# Design review: a minibinder against the regulator HPr

The target is HPr, the MarR family protease production transcriptional regulator from Bacillaceae.

Target sequence: MDSIQTHKLMNYMRGTYKVLENEWQKNAREIGLTQAEQHVMWIVYLEEEVTITRVSEIGLWDVSTVMQVLKRLKNKLFVKLDKKANDRRVSYVTLTEEGHHKVEASTQYSYAVMNYLDEYRSKSAENAEFLDAMYEFQMEFNQHFHGSEFVKWVERKQVLTT

Starting binder sequence: GEELSRLLDKFADYANSWFQEVLVRRYQAAVAAGDPETARAVAKRLVRQVRRTLRLGNLTPGQIADVRRALRLLQEVAASQ

Computed backbone of the complex, before any changes:
């Protein structure tokens, strides 16, 4: 792939990400959170109880960023940090009752990008097949760059995803 | 027919993958609707996904046997062109 084709591809990828980023930020703002705060809370909600290290792995953030976000969420009374008697080296994160309510409220948001993809799929069998191929490519791409544990977590069947 | 559908339910349980379960459900719906063209197209995608699970999954020997049986039946559906 020459430099002209590379630049075109990277611009379209960036444009796609900007749509996703903006919608995620809007969802988070509607419930009084930053995007990072909402994303961390989603991870804790799905894991129910989770280490800071695992939040870093799944969220694709360094540990210091995760700690800063958790401090803000703790101050807002949405998370708790606890250590277990059998291993006090490790801090565990859980949601408070208010934290659970915040995550559940965020599920009311309607993503325009998903509505667009639903309409695109409905136009033909060819479009539906293309979106399935694209999804499969994303699994392979993310496994290559972020590893199998990230893909396994994304793919894990959860109540929120239904 | 019914054997493949049952084995695909098992595959979806073993795999614990949203996308693979979505594909299983699309296959089953296409069969129920009498839409063999869609069923074949989804079966081709499922062959790729079942192979992925056999390579990457932590399956027991009994689970591997079930999934390999499903793969053989899916390949027969996929080869119908």
């Amino acid at each position: 792939m020459d430099s002209i084709q590379t630049h075109k591809l990277m611009n379209y990828m960036r444009g796609t990400y900007k749509v996703l980023e903006n919608e995620w930020q809007k969802n988070a703002r509607e419930i009084g959170l930053t995007q990072a705060e909402q994303h961390v809370m989603w991870i804790v909600y799905l894991e129910e109880e989770v280490t800071i290290t695992r939040v870093s792995e799944i969220g694709l953030w360094d540990v210091s960023t995760v700690m800063q976000v958790l401090k803000r969420l703790k101050n807002k009374l949405f998370v708790k940090l606890d250590k277990k008697a059998n291993d006090r080296r490790v801090s565990y994160v859980t949601l408070t009752e208010e934290g659970h309510h915040k995550v559940e409220a965020s599920t009311q948001y309607s993503y325009a990008v998903m509505n667009y993809l639903d309409e695109y799929r409905s136009k033909s069998a060819e479009n539906a097949e293309f979106l399935d191929a694209m999804y499969e490519f994303q699994m392979e791409f993310n496994q290559h760059f972020h590893g199998s544990e990230f893909v396994k977590w994304v793919e894990r069947k959860q109540v929120l995803t239904t | 027919g019914e054997e493949l559908s049952r084995l695909l339910d098992k595959f979806a349980d073993y795999a614990n993958s949203w996308f693979q379960e979505v594909l299983v459900r699309r296959y089953q719906a296409a069969v129920a609707a009498g839409d063999p063209e869609t069923a074949r197209a989804v079966a081709k995608r499922l062959v790729r996904q079942v192979r992925r699970t056999l390579r990457l999954g932590n399956l027991t020997p009994g689970q591997i046997a079930d999934v390999r049986r499903a793969l053989r039946l899916l390949q027969e559906v996929a080869a119908s062109q």

All structures and binding outcomes here are computed predictions, and none has been measured.

## Binder helix 2 and the surroundings of target K157

Step 1. The binder's Q20→E + E21→R double substitution is predicted to compromise affinity severely. In the starting design, E21 lies against target K157 and forms a salt bridge with it, while Q20 only grazes target E155. The variant cannot be placed reliably on the target. Repulsion is a plausible cause, since it puts an arginine by a lysine and a glutamate by a glutamate, but the two effects cannot be separated. The starting design remains the incumbent, the best design so far.

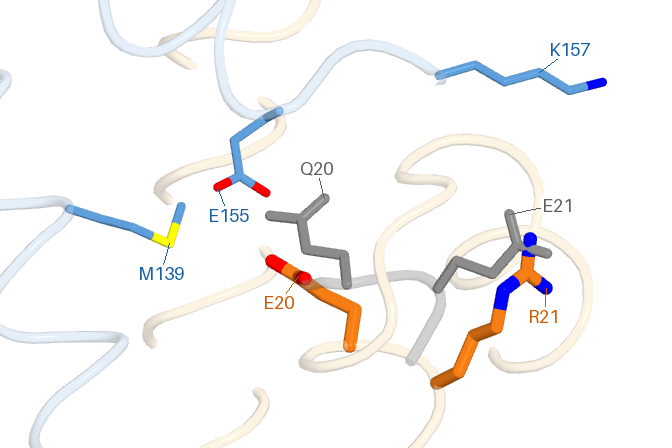
Q20→E + E21→R near target M139, E155 and K157, with old side chains in gray, new ones in orange and target residues in blue. In every panel, a dashed line is a polar contact in that particular model; a bond that most other predictions lack is treated as absent in the text.

Step 2. For E21→D + N58→D, the predicted verdict is a large gain. The shorter D21 keeps the packing and salt bridge with target K157. Binder loop position 58, previously without a steady partner, now forms a salt bridge with target K152. Elsewhere, binder R45 settles against target E136, and binder R48 pairs with target E140. The added charge pair at position 58 is an attractive explanation, although this step alone cannot assign the credit. Both substitutions are carried forward.

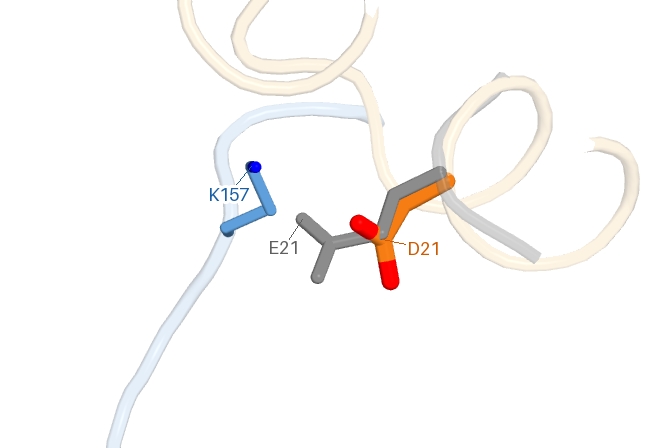
E21→D beside target K157.

Step 3. Versus the incumbent, the A12→D variant is predicted to be the weaker binder. This helix 1 position keeps its backbone hydrogen bond to target K157, and the new carboxylate adds a salt bridge to the same lysine. However, binder D21 loses its own bridge to it. The two aspartates appear to compete for one charge, so the new contact merely displaces an old one. A12 stays.

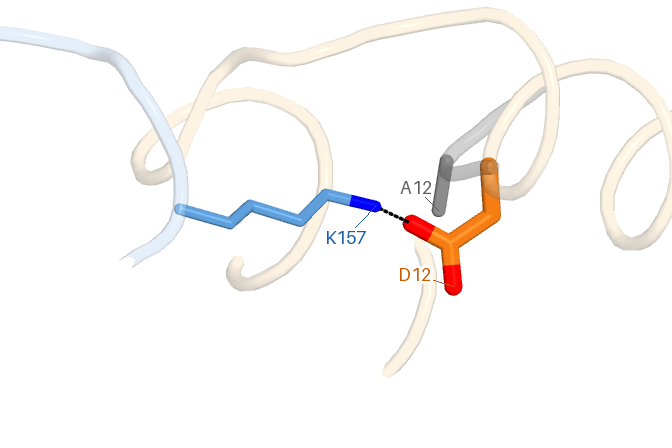
A12→D beside target K157.

Step 4. Variant W18→N + F19→L, modelled against the target, shows a large loss in affinity. In the incumbent, these aromatic residues open helix 2: W18 rests on target Y135, and F19 nestles among target D132, Y135, E136 and M139. Both also hydrogen-bond through their backbones to target E155. The variant has no dependable bound structure, possibly because the smaller side chains cannot cover the same surface. Neither is kept.

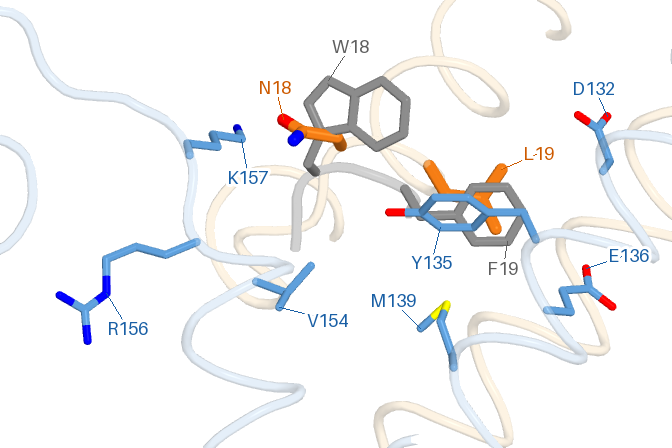
W18→N + F19→L among target residues including D132, Y135, E136 and M139.

## The target's acidic helix and the flanking contacts

Step 5. The predicted affinity conferred by Q49→F trails that of the incumbent by a wide margin. Q49, on binder helix 3, hydrogen-bonds to target E136 and leans on target M139. With phenylalanine, no convincing binding arrangement emerges. The ring cannot replace the amide's hydrogen bond, and it may also be too bulky for the site. Q49 stays.

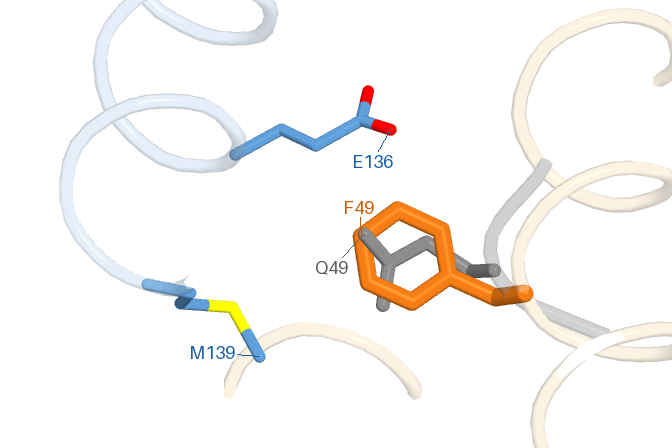
Q49→F beside target E136 and M139.

Step 6. The A12→G + Q49→M substitutions are predicted to compromise affinity sharply. G12 preserves the backbone hydrogen bond to target K157. M49 touches target E136 and M139 but offers no hydrogen bond to the glutamate. Together with step 5, this suggests that position 49 needs a polar group, although glycine could also contribute by destabilizing helix 1. The incumbent stands.

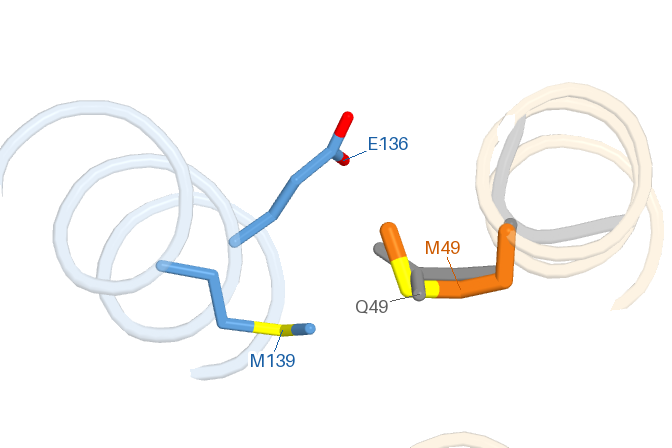
Q49→M beside target E136 and M139.

Step 7. For D21→E + L23→Y, the computed verdict is a large loss. In the incumbent's helix 2, D21 pairs with target K157 and L23 only brushes target D132. The variant's position on the target is too uncertain to read contacts from. Glutamate at position 21 already made that salt bridge in the starting design, so suspicion falls on the tyrosine, which may crowd the interface or the binder's own fold. The pair is dropped.

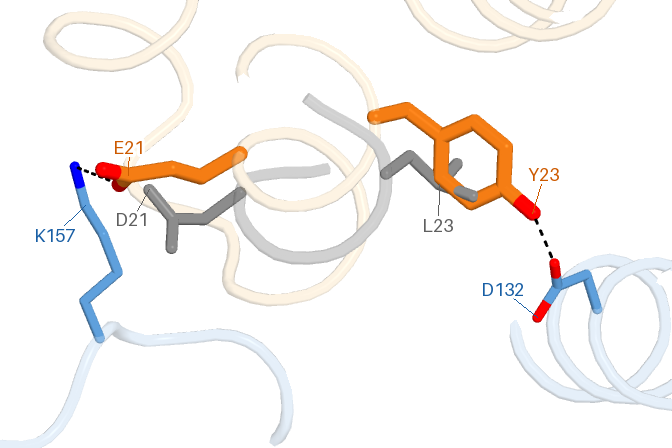
D21→E + L23→Y near target D132 and K157.

Step 8. Versus the incumbent, the R45→E variant is expected to be much the weaker binder. R45, on helix 3, forms salt bridges with target E129 and E136 and lies across A133 and E136. E45 still meets the target, at D132 and E136, but brings a negative charge close to the latter. Binder R48 loses its bridge to target E140, and binder Q49 its hydrogen bond to target E136. Binder R52 picks up E140, apparently too little to offset a charge reversal on this acidic surface. R45 stays.

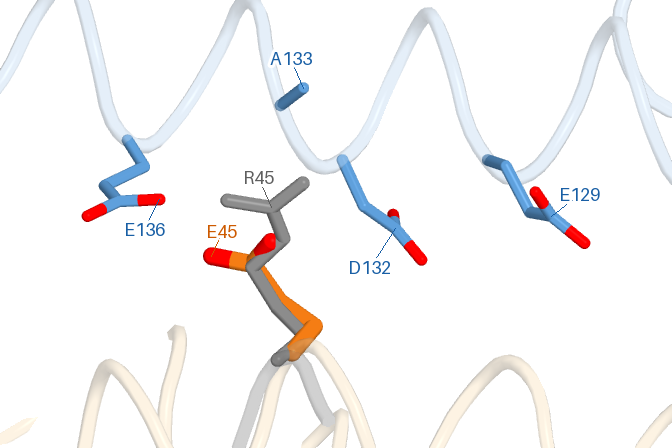
R45→E facing target E129, D132, A133 and E136.

Step 9. Variant L56→K, modelled against the target, shows a loss in affinity. L56, on helix 3, makes glancing contact with target K152, whereas K56 finds no lasting partner. The salt bridge from binder D58 to target K152 disappears, as does the hydrogen bond from binder N16 to the backbone of target K157. The added lysine may repel K152 or compete with it for D58. L56 stays.

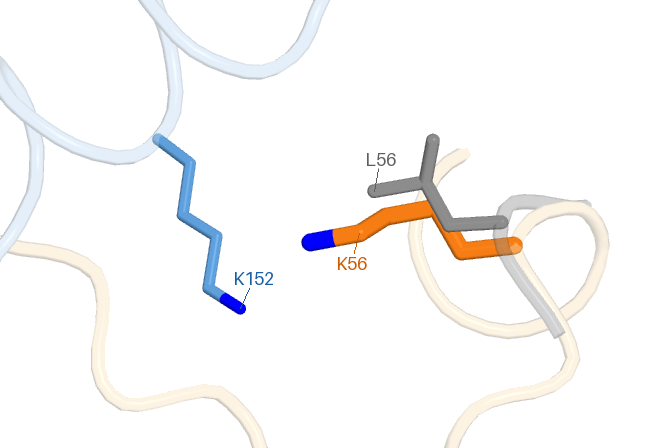
L56→K near target K152.

Step 10. The predicted affinity conferred by R26→Y + A41→K falls far below the incumbent's. R26, on helix 2, forms a salt bridge with target D132 despite sitting near the like charge of target R121. A41, on helix 3, just reaches target E129. No trustworthy complex is obtained for the variant. Tyrosine gives up the charge that pairs with D132, and lysine may fit poorly where alanine sat, so either could be responsible. Neither is retained.

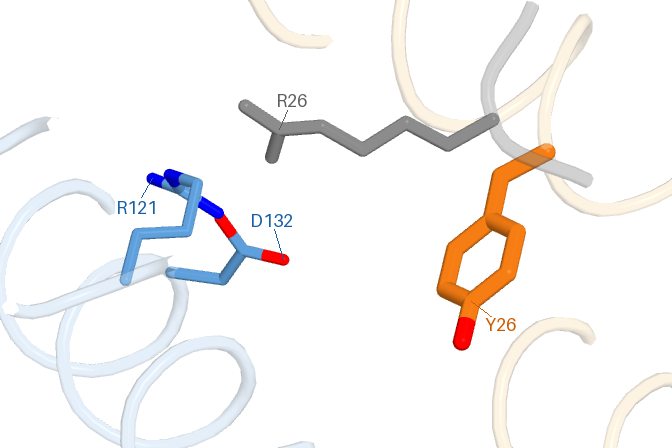
R26→Y near target R121 and D132.

Step 11. The R26→N + R45→N substitutions are predicted to compromise affinity heavily. N26 has no consistent target contact, and N45 merely skims target D132. The arginines' salt bridges to target E129, D132 and E136 are gone, and binder R48 also lets go of target E140. Short, neutral amides seem to lack the reach and charge that this surface favors. Both arginines stay.

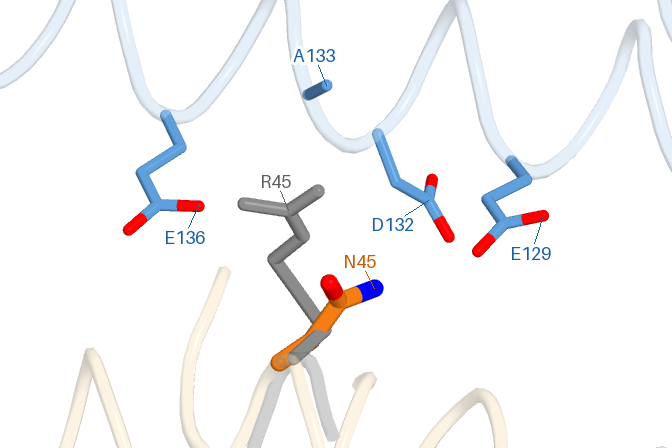
R45→N facing target E129, D132, A133 and E136.

Step 12. For W18→N + L23→Y, the predicted verdict is a large loss. The variant removes the indole that rests on target Y135, enlarges a side chain at the edge of target D132, and has no well-defined placement. Each substitution has now appeared in another strongly unfavorable pair, but neither has been tested alone, so both remain suspects. The incumbent is unchanged.

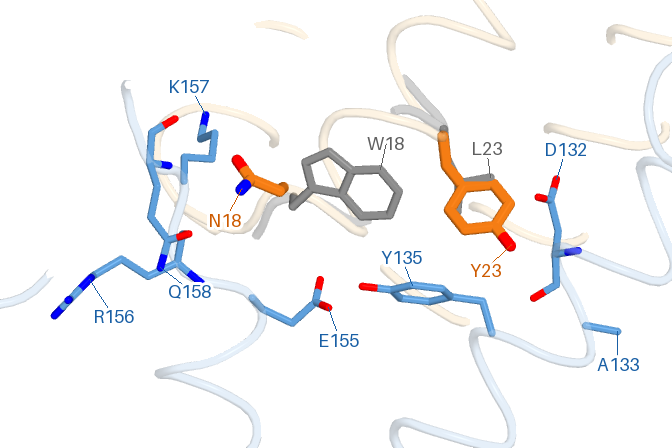
W18→N + L23→Y laid onto the earlier design's pose, near target residues including D132, Y135 and E155.

Step 13. Versus the incumbent, the N16→D + R45→K variant is predicted to bind more weakly. In the binder loop, D16 loses the hydrogen bond to the backbone of target K157 and only grazes target E155, R156 and K157. K45 bridges to target E129 and D132, leaving E136. Binder R48 loses its packing on E136 and its bridge to target E140, and binder Q49 loses its hydrogen bond. Arginine's broad guanidinium group may organize this network better than lysine can, though D16 could share the blame. Neither is kept.

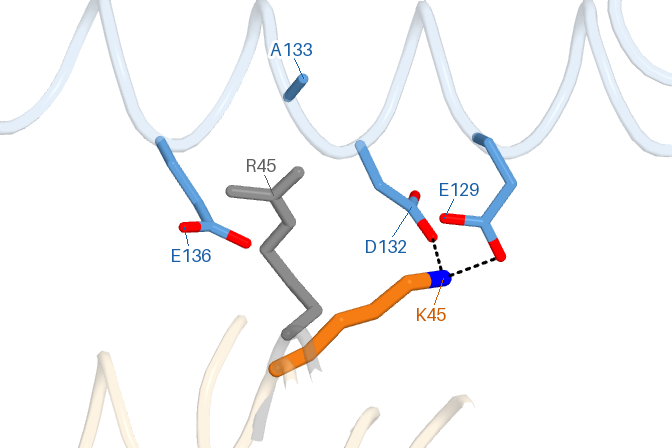
R45→K facing target E129, D132, A133 and E136.

## The rim of binder helix 3 and the surface around target M139

Step 14. Variant E37→R, modelled against the target, shows a gain in affinity. Neither side chain at this helix 3 position touches the target steadily, and the only new contact is binder A41 resting on target E129. Direct contacts therefore do little to explain the result. Replacing a negative charge with a positive one may improve longer-range attraction to the acidic helix. R37 is carried forward.

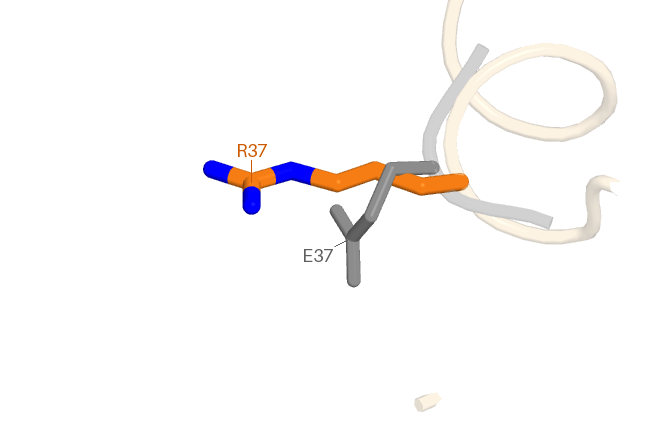
E37→R, with no target residue close enough to be drawn.

Step 15. The predicted affinity conferred by D13→N + R52→W exceeds that of the incumbent. Position 13, on helix 1, only brushes target K157 before and after. On helix 3, W52 keeps the arginine's contact with target M139 and its hydrogen bond to target Q143, and adds packing against target Q143 and V151. Binder L56 also closes onto target K152. An indole offers a broad nonpolar face along with a hydrogen bond donor, which plausibly suits this patch, but its effect is not isolated from that of N13. Both join the incumbent.

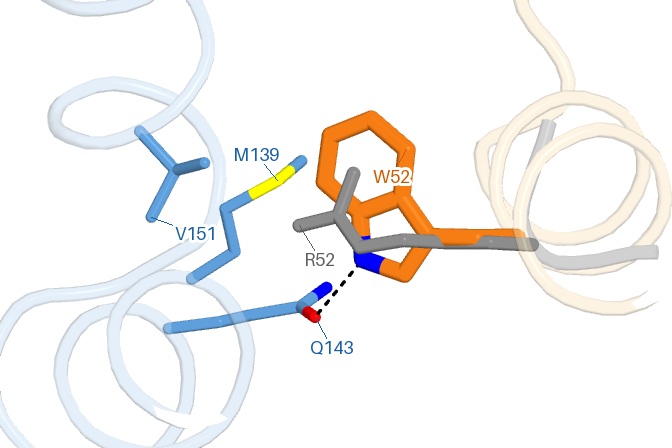
R52→W beside target M139, Q143 and V151.

Step 16. The W18→Y + F19→Y substitutions are predicted to compromise affinity. The backbone hydrogen bonds to target E155 survive, but Y18 no longer rests on target Y135. Y19 gains a hydrogen bond to target E136 while losing contact with target D132. Binder R45 adds contacts with target D132 and the backbone of E129, whereas binder A41 loses its packing on E129, and binder R48 its packing on E136 and bridge to E140. Aromatic character alone seems insufficient here. W18 and F19 stay.

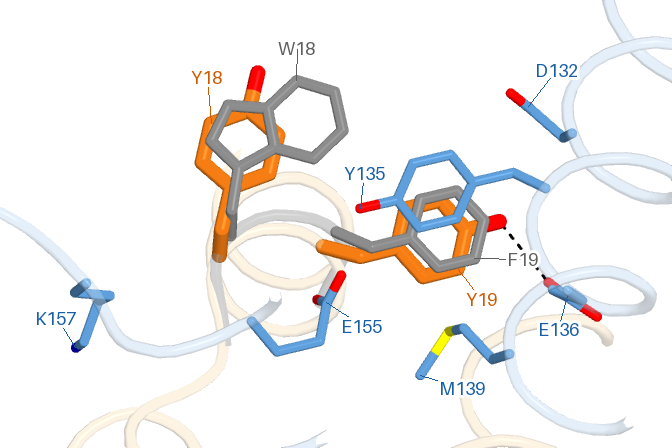
W18→Y + F19→Y among target D132, Y135, E136, M139, E155 and K157.

## The polar contacts at target K152, E155 and K157

Step 17. For D21→E, the predicted verdict is neutral. Either acid lies against target K157 and forms the salt bridge, so side-chain length seems to matter little. Although the background has since changed, this points to N58→D as the source of the gain in step 2, and to L23→Y as the source of the loss in step 7. The incumbent keeps D21.

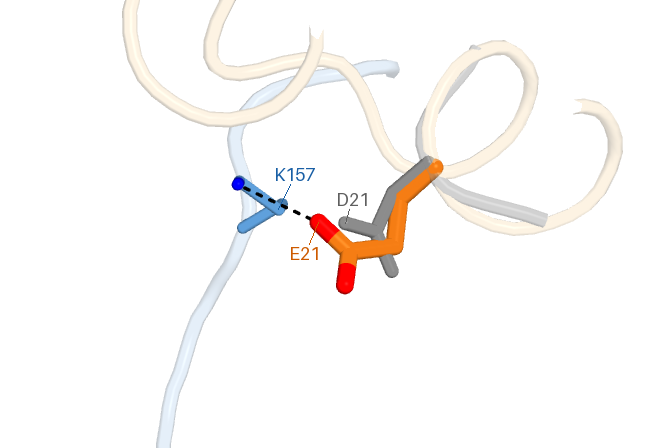
D21→E beside target K157.

Step 18. Versus the incumbent, the S17→N + D58→P variant is expected to be the weaker binder. Both positions lie in binder loops. N17 touches target E155 without the serine's hydrogen bond, and P58 replaces the salt bridge to target K152 with a faint contact. Either lost polar interaction could account for the decline, and proline may also constrain its loop. Neither substitution is kept.

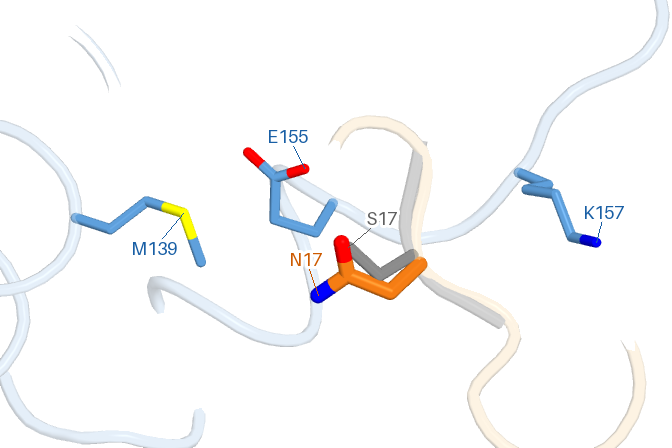
S17→N near target M139, E155 and K157.

## The interface as a whole

The best design of the series carries D13→N + E21→D + E37→R + R52→W + N58→D. It is predicted to bind far better than the starting design, and its interface is modelled with confidence.

Final binder sequence: GEELSRLLDKFANYANSWFQDVLVRRYQAAVAAGDPRTARAVAKRLVRQVRWTLRLGDLTPGQIADVRRALRLLQEVAASQ

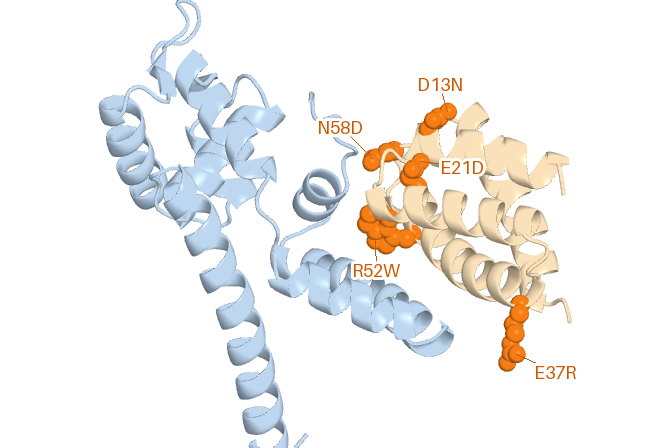
The whole final complex, with the target in pale blue, the binder in pale orange and the side chains that differ from the start as orange spheres.

The predictions favor an aromatic center: binder W18 on target Y135, F19 among target Y135, M139 and their neighbors, and W52 on target M139, Q143 and V151. Along the target's acidic helix, they favor binder R26 facing D132, R45 facing E136, and R48 facing E136 and E140, with Q49 donating a hydrogen bond to E136. Arginine at binder position 37 helps even without steady contact. The target's lysines call for the opposite charge, with aspartate at binder position 58 for K152 and either acid at position 21 for K157. Binder N16 and S17, and the backbone at positions 12, 18 and 19, supply hydrogen bonds to target E155 and K157.

The predictions disfavor an acid at binder position 45, a competing acid at 12, lysine at 56 and nonpolar replacements at 49. On the less direct evidence of paired substitutions, they also argue against shrinking the aromatics at 18 and 19 or exchanging them for tyrosine, placing tyrosine at 23, replacing the arginines at 26 and 45, and giving up the polar loop contacts at 16, 17 and 58.